Client: A tryptophan in one of the target's helices sits at the heart of this site, touched by several binder loops at once. The target is a winged helix-turn-helix domain-containing protein from Bacteroidales, and the binder is a nanobody. Both are numbered sequentially along the chains shown.

Target sequence: MVRLSINDKAYRIWQLLIDEKCMSVQGIAAHTYYEKEHVLLSLGWLIRENLVVLHDDDGVLLAELVTPISEKYY
Starting nanobody: QVQLQESGGGLVQAGGSLRLSCAASGNTISGWLVGWYRQAPGKEREFVAGISNEGTLYADSVKGRFTISRDNAKNTVYLQMNSLKPEDTAVYYCAAEDLRERPSYWGQGTQVTVSS

Modelled complex:
Amino acid sequence: MVRLSINDKAYRIWQLLIDEKCMSVQGIAAHTYYEKEHVLLSLGWLIRENLVVLHDDDGVLLAELVTPISEKYY
Amino acid sequence: QVQLQESGGGLVQAGGSLRLSCAASGNTISGWLVGWYRQAPGKEREFVAGISNEGTLYADSVKGRFTISRDNAKNTVYLQMNSLKPEDTAVYYCAAEDLRERPSYWGQGTQVTVSS
């Protein structure tokens, strides 16, 4: 149950970050109504998949969408 | 505005393969987040795979066996299902989201049955 729920939550959070680009963990929890622990587990999954990076900005955890690198030198 | 139609389901032996299609009409879904979900009898609907311009995401239970892809010219998203197992038996649904508008459009579902 928990693992299936985390897969679903990770997909929803990915959707949110595709739109918002960068959000705090607290902001994600507030928007989705997911518990913070589940948000963090979902973000861990997304980080493993190279879809999200996590920044610690003065004690505030920020999740940022990873976008494909463009070939800007061609 | 957008209508989704799943196809490609059926009965298959364990270890076999099926390819599901999610054809969209009414508007292009190019650039949208499109996902596949499944629901077995008596269970909650669960995420299977998703595709966006940023990449793809797979549930742990299907990673390495299922591949999601998109053909924008045909306005269609596919789910290639290989090495099928009886536990993959479910109704499979596709869902598309216009991220700017955030509406969720769902197909009607296609039955996949994997016999041992």

What holds them together at the outset?

Consultant: Nothing here has been tested at the bench: the structures and the binding effects alike are a model's predictions. In the starting model, that tryptophan is the target's Trp14. The binder's Leu33, in CDR1, and Leu57, in CDR2, both pack against it and its neighbour Tyr11. CDR3 reaches the target's Gln15, Ile18 and Asp19. Framework residues add contacts at the edge, including a salt bridge from the binder's Lys63 to the target's Glu49. This design is the first reference.

Client: Start with CDR1. What if Leu33 to Trp is paired with Gly35 to Pro?

Consultant: This mutant ranks far worse, so the reference stays. Leu33 packs on the target's Tyr11, Trp14, Gln15 and Ile18, while Gly35 makes a backbone hydrogen bond to Tyr11. With both swaps, the model finds no placement it trusts, so there are no new contacts to read. Tryptophan's bulk and proline's stiffness are both plausible causes, and the pair can't separate them.

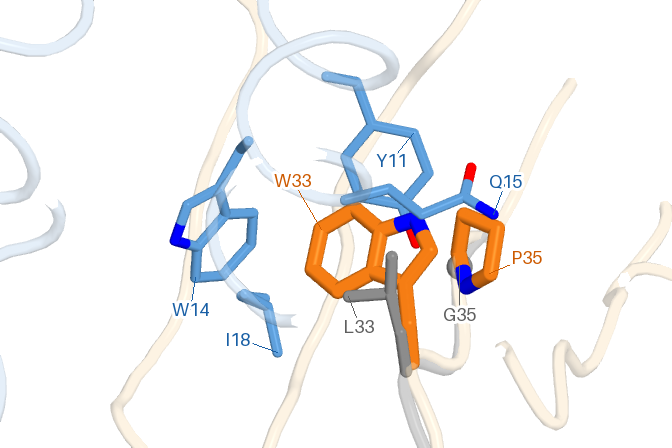
Leu33 to Trp and Gly35 to Pro, old side chains gray and new ones orange, laid onto the earlier design's pose beside the target's Tyr11, Trp14, Gln15 and Ile18 in blue. The close-ups each come from a single predicted structure, whose polar contacts are dashed; the text counts only contacts that most of the models share.

Client: Now CDR2: Gly50 to Gln together with Leu57 to Ile?

Consultant: Predicted affinity falls sharply, and the reference is kept. Gly50 only grazes Tyr11 and Trp14, but Leu57 is a major contact, packing on Tyr11, Trp14, Trp45, Leu46, Glu49 and Leu51. The mutant's pose is too uncertain to show what replaces this. Perhaps glutamine's added bulk crowds the site, or isoleucine's branching fits it less well; either swap could be responsible.

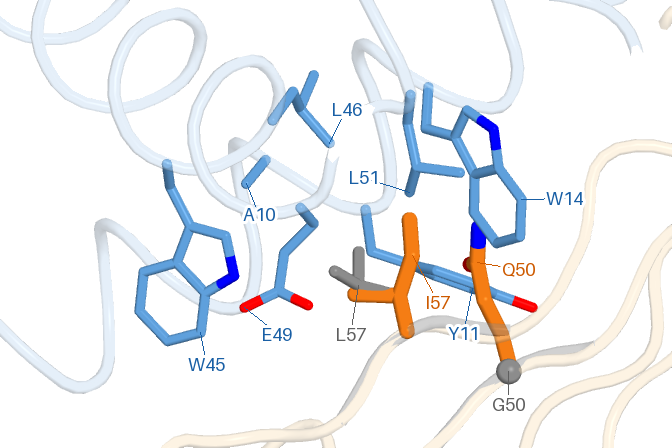
Gly50 to Gln and Leu57 to Ile, laid onto the earlier design's pose near the target's Tyr11, Trp14, Trp45, Leu46 and Leu51.

Client: And Leu33 to Ile with Gly55 to Leu, one swap in CDR1 and one in CDR2?

Consultant: Predicted binding is greatly reduced; neither swap is carried forward. Ile33 still packs on Tyr11, Gln15 and Ile18 but loses Trp14. Leu55 does pack on Trp14, which Gly55 hardly reached, and on Pro68. Elsewhere, Arg102 loses its salt bridge with the target's Asp19, and the binder's Asp60 comes close to Glu49, a like charge. Those electrostatic changes may contribute, though the size of the drop isn't fully explained.

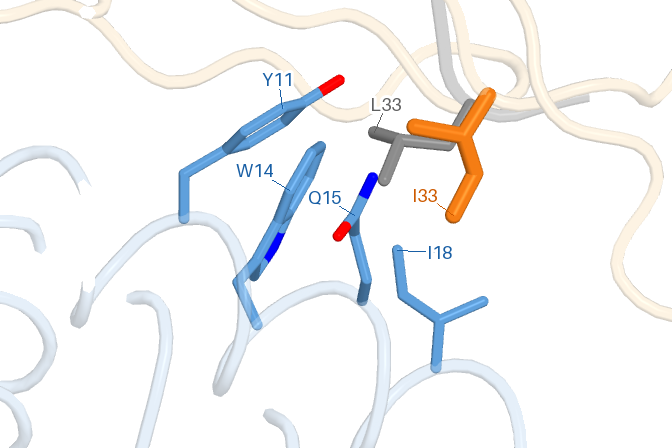
Leu33 to Ile, with the target's Tyr11, Trp14, Gln15 and Ile18.

Client: What about Val34 to Ile plus Leu57 to Thr?

Consultant: The pair is predicted to destabilize the complex badly, leaving the reference unchanged. Val34 offers a backbone hydrogen bond to Tyr11, and Leu57 has the broad packing already described. No reliable pose emerges for the mutant. Threonine is smaller and more polar than leucine, which probably suits that greasy contact poorly, but Ile34 changes at the same time.

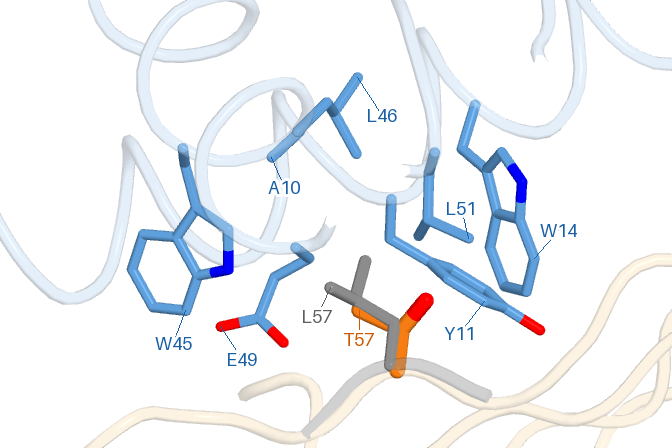
Leu57 to Thr, laid onto the earlier design's pose with the target's Tyr11, Trp14, Trp45, Leu46 and Leu51.

Client: Return to CDR1: Leu33 to Thr, again with Gly35 to Pro?

Consultant: This one ranks lower, plainly but less drastically than the others so far, and is not kept. Thr33 retains Tyr11 and Gln15 but gives up Trp14 and Ile18. Pro35 packs on Tyr11 in place of the glycine's backbone hydrogen bond. The binder's Tyr37 and Glu97 both gain polar contacts with the target's Arg12, while Arg102 loses Asp19. A likely reason for the fall is the smaller nonpolar surface at position 33, which the new polar contacts don't offset.

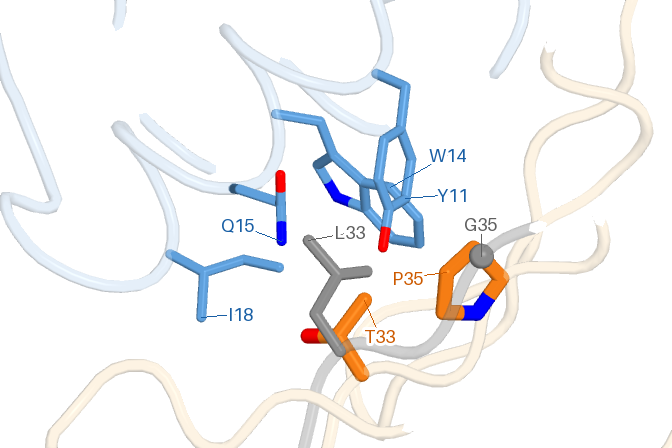
Leu33 to Thr and Gly35 to Pro, with the target's Tyr11, Trp14, Gln15 and Ile18.

Client: Ser52 to Phe with Gly55 to Ile, both in CDR2?

Consultant: Predicted affinity drops a long way, so the reference holds. Ser52 packs on Trp14, and Gly55 makes only slight contact with it. Once both become larger and greasier, the modelled interface can't be placed with confidence. Extra bulk at position 52 may crowd the tryptophan, but the contribution of Ile55 is unknown.

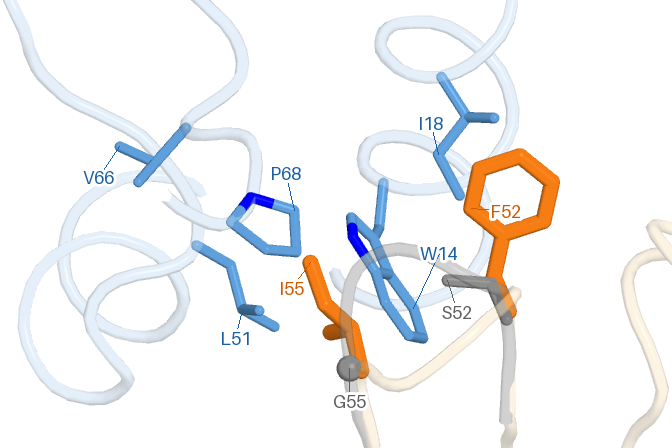
Ser52 to Phe and Gly55 to Ile, laid onto the earlier design's pose by the target's Trp14, Ile18, Leu51, Val66 and Pro68.

Client: Suppose two leucines become basic: Leu57 to Arg in CDR2 and Leu99 to Lys in CDR3.

Consultant: The mutant ranks far lower and is dropped. Leu57 covers Tyr11, Trp14 and their neighbours; Leu99 packs on Gln15 and Ile18. The model offers no dependable arrangement for the charged replacements. Placing charge against largely nonpolar surfaces is a probable cost, shared between the two swaps in unknown proportion.

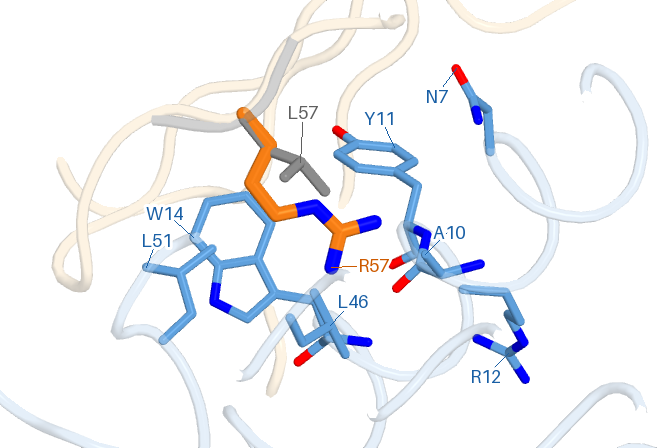
Leu57 to Arg, laid onto the earlier design's pose near the target's Tyr11, Arg12, Trp14, Leu46 and Leu51.

Client: Leu33 to Phe and Glu54 to Tyr would add two aromatic rings. What follows?

Consultant: Predicted binding is much reduced, and the reference remains. Yet the contacts look good: Phe33 keeps all four of leucine's partners, Tyr11, Trp14, Gln15 and Ile18. Tyr54 keeps Glu54's contact with Leu65 and adds Ile18, Thr67 and Pro68. The contacts don't explain this result. More touching residues need not mean a better-ranked design.

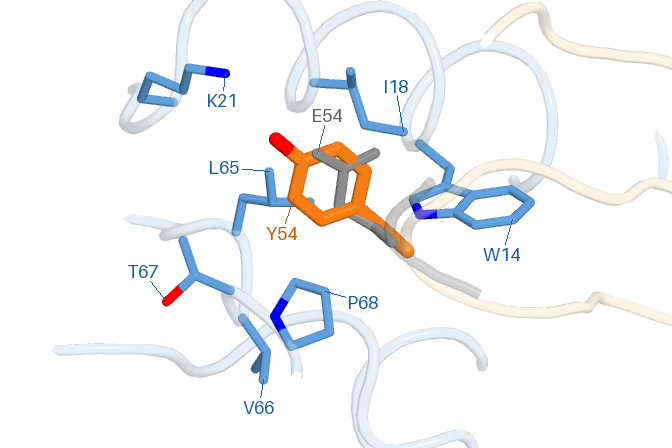
Glu54 to Tyr, with the target's Ile18, Leu65, Thr67 and Pro68.

Client: Gly55 to Arg in CDR2, alongside Leu99 to His in CDR3?

Consultant: Predicted affinity rises, and this mutant becomes the new reference. Where Gly55 barely met Trp14, Arg55 packs on Trp14, Leu51 and Pro68. His99 keeps Ile18 but not Gln15. The gain comes despite losing Glu54's contact with Leu65 and Arg102's salt bridge with Asp19. Arginine's long side chain probably supplies useful reach, although the histidine swap can't be ruled out as a contributor.

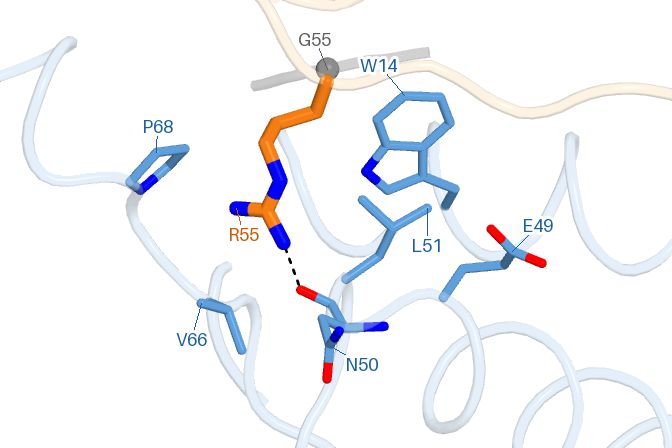
Gly55 to Arg, with the target's Trp14, Leu51 and Pro68.

Client: On that background, what do Leu57 to Val and Tyr58 to Phe do?

Consultant: They are predicted to destabilize the complex strongly; both are discarded. Leu57 now packs on Tyr11, Trp14, Trp45, Glu49 and Leu51, while Tyr58 has only marginal contact with Trp45. The mutant yields no trustworthy pose. Valine is shorter than leucine and may fill the contact less completely, but Phe58 also removes a hydroxyl, so the cause stays open.

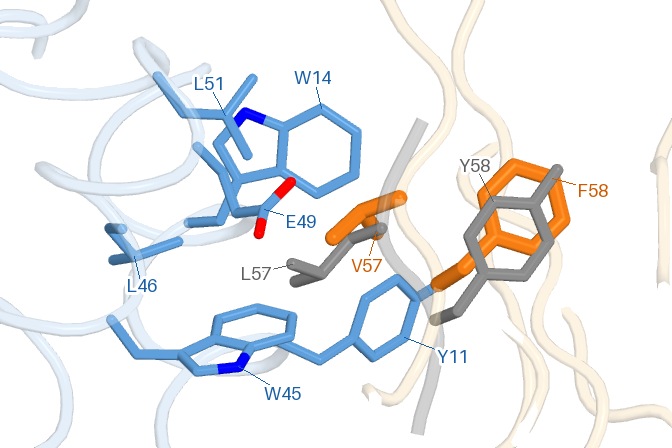
Leu57 to Val and Tyr58 to Phe, with the target's Tyr11, Trp14, Trp45, Leu46 and Leu51.

Client: Leu57 to Ile returns, this time with Arg100 to His in CDR3.

Consultant: It ranks far worse, and the reference stands. Ile57 keeps Tyr11, Trp14, Trp45 and Leu51, losing only Glu49. Position 100 brushes Asp19 both before and after. Such modest changes don't account for so large a fall; a subtler mismatch in side-chain shape is possible but not visible in the contacts.

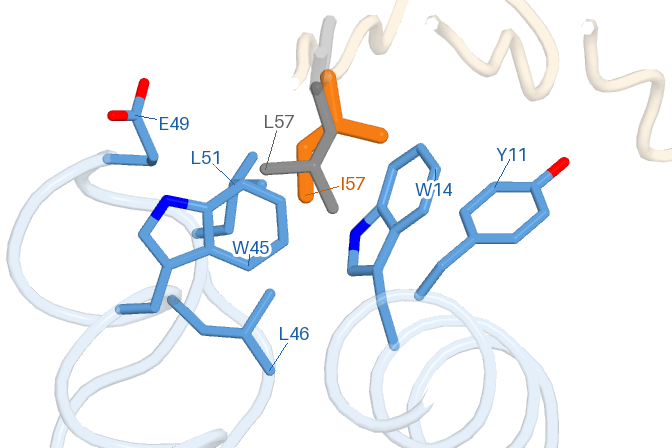
Leu57 to Ile, with the target's Tyr11, Trp14, Trp45, Glu49 and Leu51.

Client: Would larger side chains work in CDR2, with Ser52 to Arg and Leu57 to Phe?

Consultant: Predicted binding is severely reduced, so neither is adopted. Ser52 packs on Trp14, and Leu57 spans the surface around it. With arginine and phenylalanine there, the model can't settle the interface. Crowding is a reasonable inference, without showing which residue causes more of it.

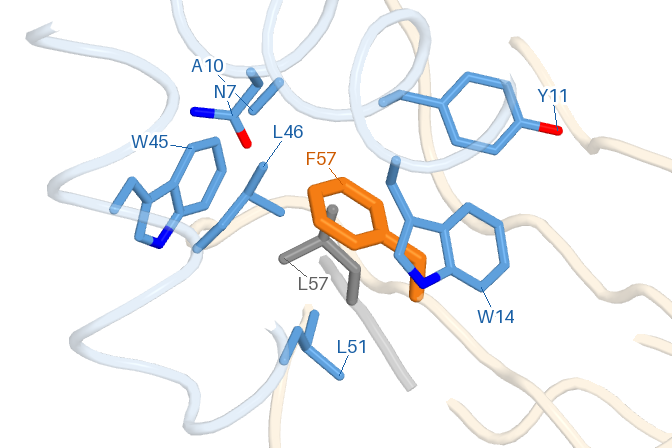
Leu57 to Phe, with the target's Tyr11, Trp14, Trp45, Leu46 and Leu51.

Client: Leu33 to Val and Arg55 to Tyr?

Consultant: Predicted affinity falls heavily; the reference is retained. Leu33 holds its four partners, Tyr11, Trp14, Gln15 and Ile18, and Arg55 covers Trp14, Leu51 and Pro68. Neither set can be traced in the mutant, whose pose is unreliable. Valine's smaller side chain may leave part of the CDR1 contact unfilled, but Tyr55 could matter just as much.

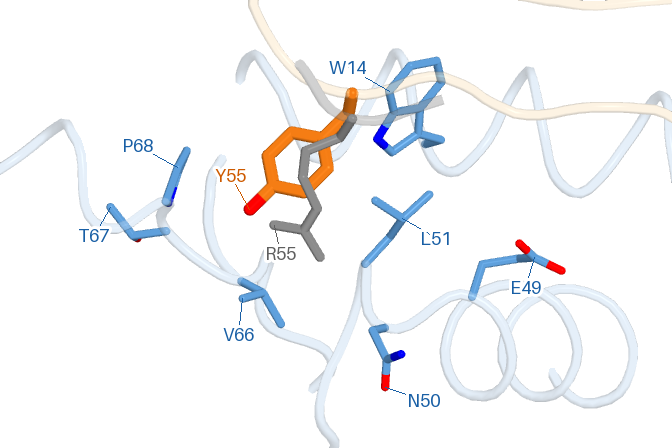
Arg55 to Tyr, with the target's Trp14, Leu51, Val66 and Pro68.

Client: Next, two acidic residues become glycine: Glu54 in CDR2 and Asp98 in CDR3.

Consultant: This mutant ranks better and replaces the reference. Glu54 has no steady target contact, and neither does Gly54. Asp98 scarcely touches Asp19, whereas Gly98 forms a backbone hydrogen bond to Gln15. Glu97 moves its hydrogen bond from Gln15 to Tyr11 and packs there, while His99 trades Ile18 for Asp19. Removing a negative charge near Asp19 may help, though the effect of Gly54 isn't isolated.

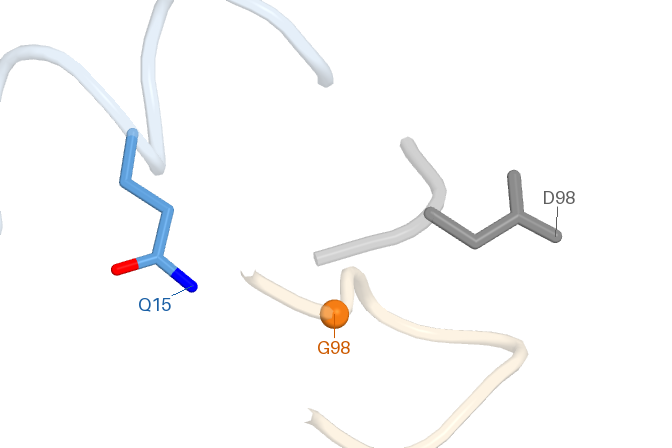
Asp98 to Gly beside the target's Gln15, with the old binder laid onto the new pose.

Client: From this new reference, Arg55 to Gly and Arg100 to Leu?

Consultant: The complex is predicted to be far less stable, and both arginines stay. Arg55 packs on Trp14, Leu51 and Pro68; Arg100 now forms salt bridges with Asp19 and Glu20. No confident arrangement survives the double swap. Leucine can't form those salt bridges, and glycine lacks a side chain to cover Trp14, so either loss could weigh on the result.

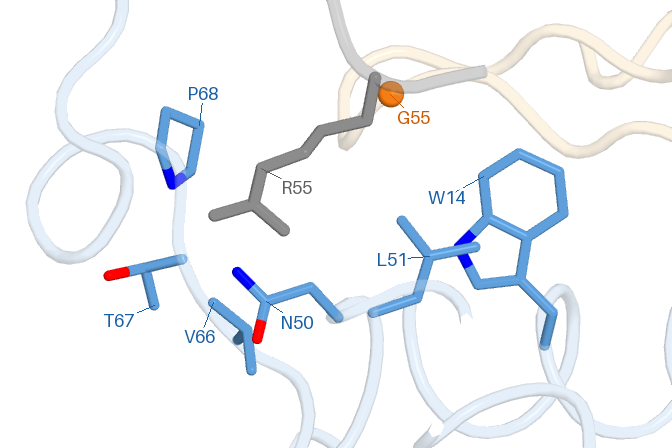
Arg55 to Gly, with the target's Trp14, Leu51, Val66 and Pro68.

Client: And Arg55 to Ile with Glu97 to Tyr?

Consultant: It ranks far lower, so the reference is unchanged. Arg55 has the packing just described, and Glu97 hydrogen-bonds to Tyr11 while packing on Tyr11 and Gln15. The mutant's contacts can't be read with any certainty. Isoleucine is shorter than arginine and may reach less of the surface, but replacing Glu97 confounds the comparison.

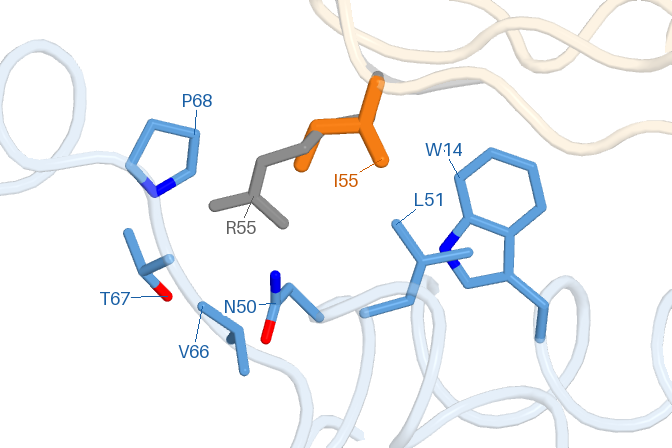
Arg55 to Ile, laid onto the earlier design's pose with the target's Trp14, Leu51, Val66 and Pro68.

Client: Which design finishes best?

Consultant: The reference carrying Gly55 to Arg, Leu99 to His, Glu54 to Gly and Asp98 to Gly. It ranks far better than the start, with a confidently predicted interface.

Final nanobody: QVQLQESGGGLVQAGGSLRLSCAASGNTISGWLVGWYRQAPGKEREFVAGISNGRTLYADSVKGRFTISRDNAKNTVYLQMNSLKPEDTAVYYCAAEGHRERPSYWGQGTQVTVSS

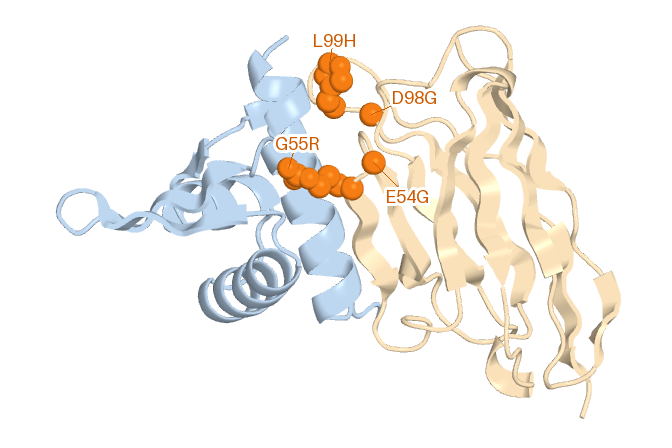
The whole final complex, target pale blue and binder pale orange, with the side chains that differ from the start as orange spheres.

Client: So what does this target want from a binder?

Consultant: The predictions favor leucine at binder positions 33 and 57, where it packs around the target's Tyr11 and Trp14. At 33, Trp, Ile, Thr, Phe and Val all rank lower; at 57, so do Ile, Thr, Arg, Val and Phe. Every one of those swaps has a partner, so the preference is consistent rather than proven.

At position 55, they favor a long arginine across Trp14, Leu51 and Pro68. Mutants with Gly, Leu, Ile or Tyr there fare worse than their references, again alongside other swaps. Ser52 is best left small on present evidence, since Phe and Arg both appear in failed pairs.

In CDR3, the favored pattern is Glu97 toward Tyr11, a glycine at 98 whose backbone meets Gln15, and a basic residue at 100 facing Asp19 and Glu20. His99 is compatible with this, but its own benefit is unresolved. Gly35's backbone bond to Tyr11 also looks worth keeping, as proline appears only in lower-ranked mutants. Phe47, Asp60 and Lys63 support the edge of the interface, but no swap tests them.

The main things to avoid are altering the two central leucines, adding bulk at 52, and placing acidic side chains near Asp19 and Glu20. Contact counts alone are a poor guide: the Phe33 and Tyr54 pair touches plenty and still ranks far worse.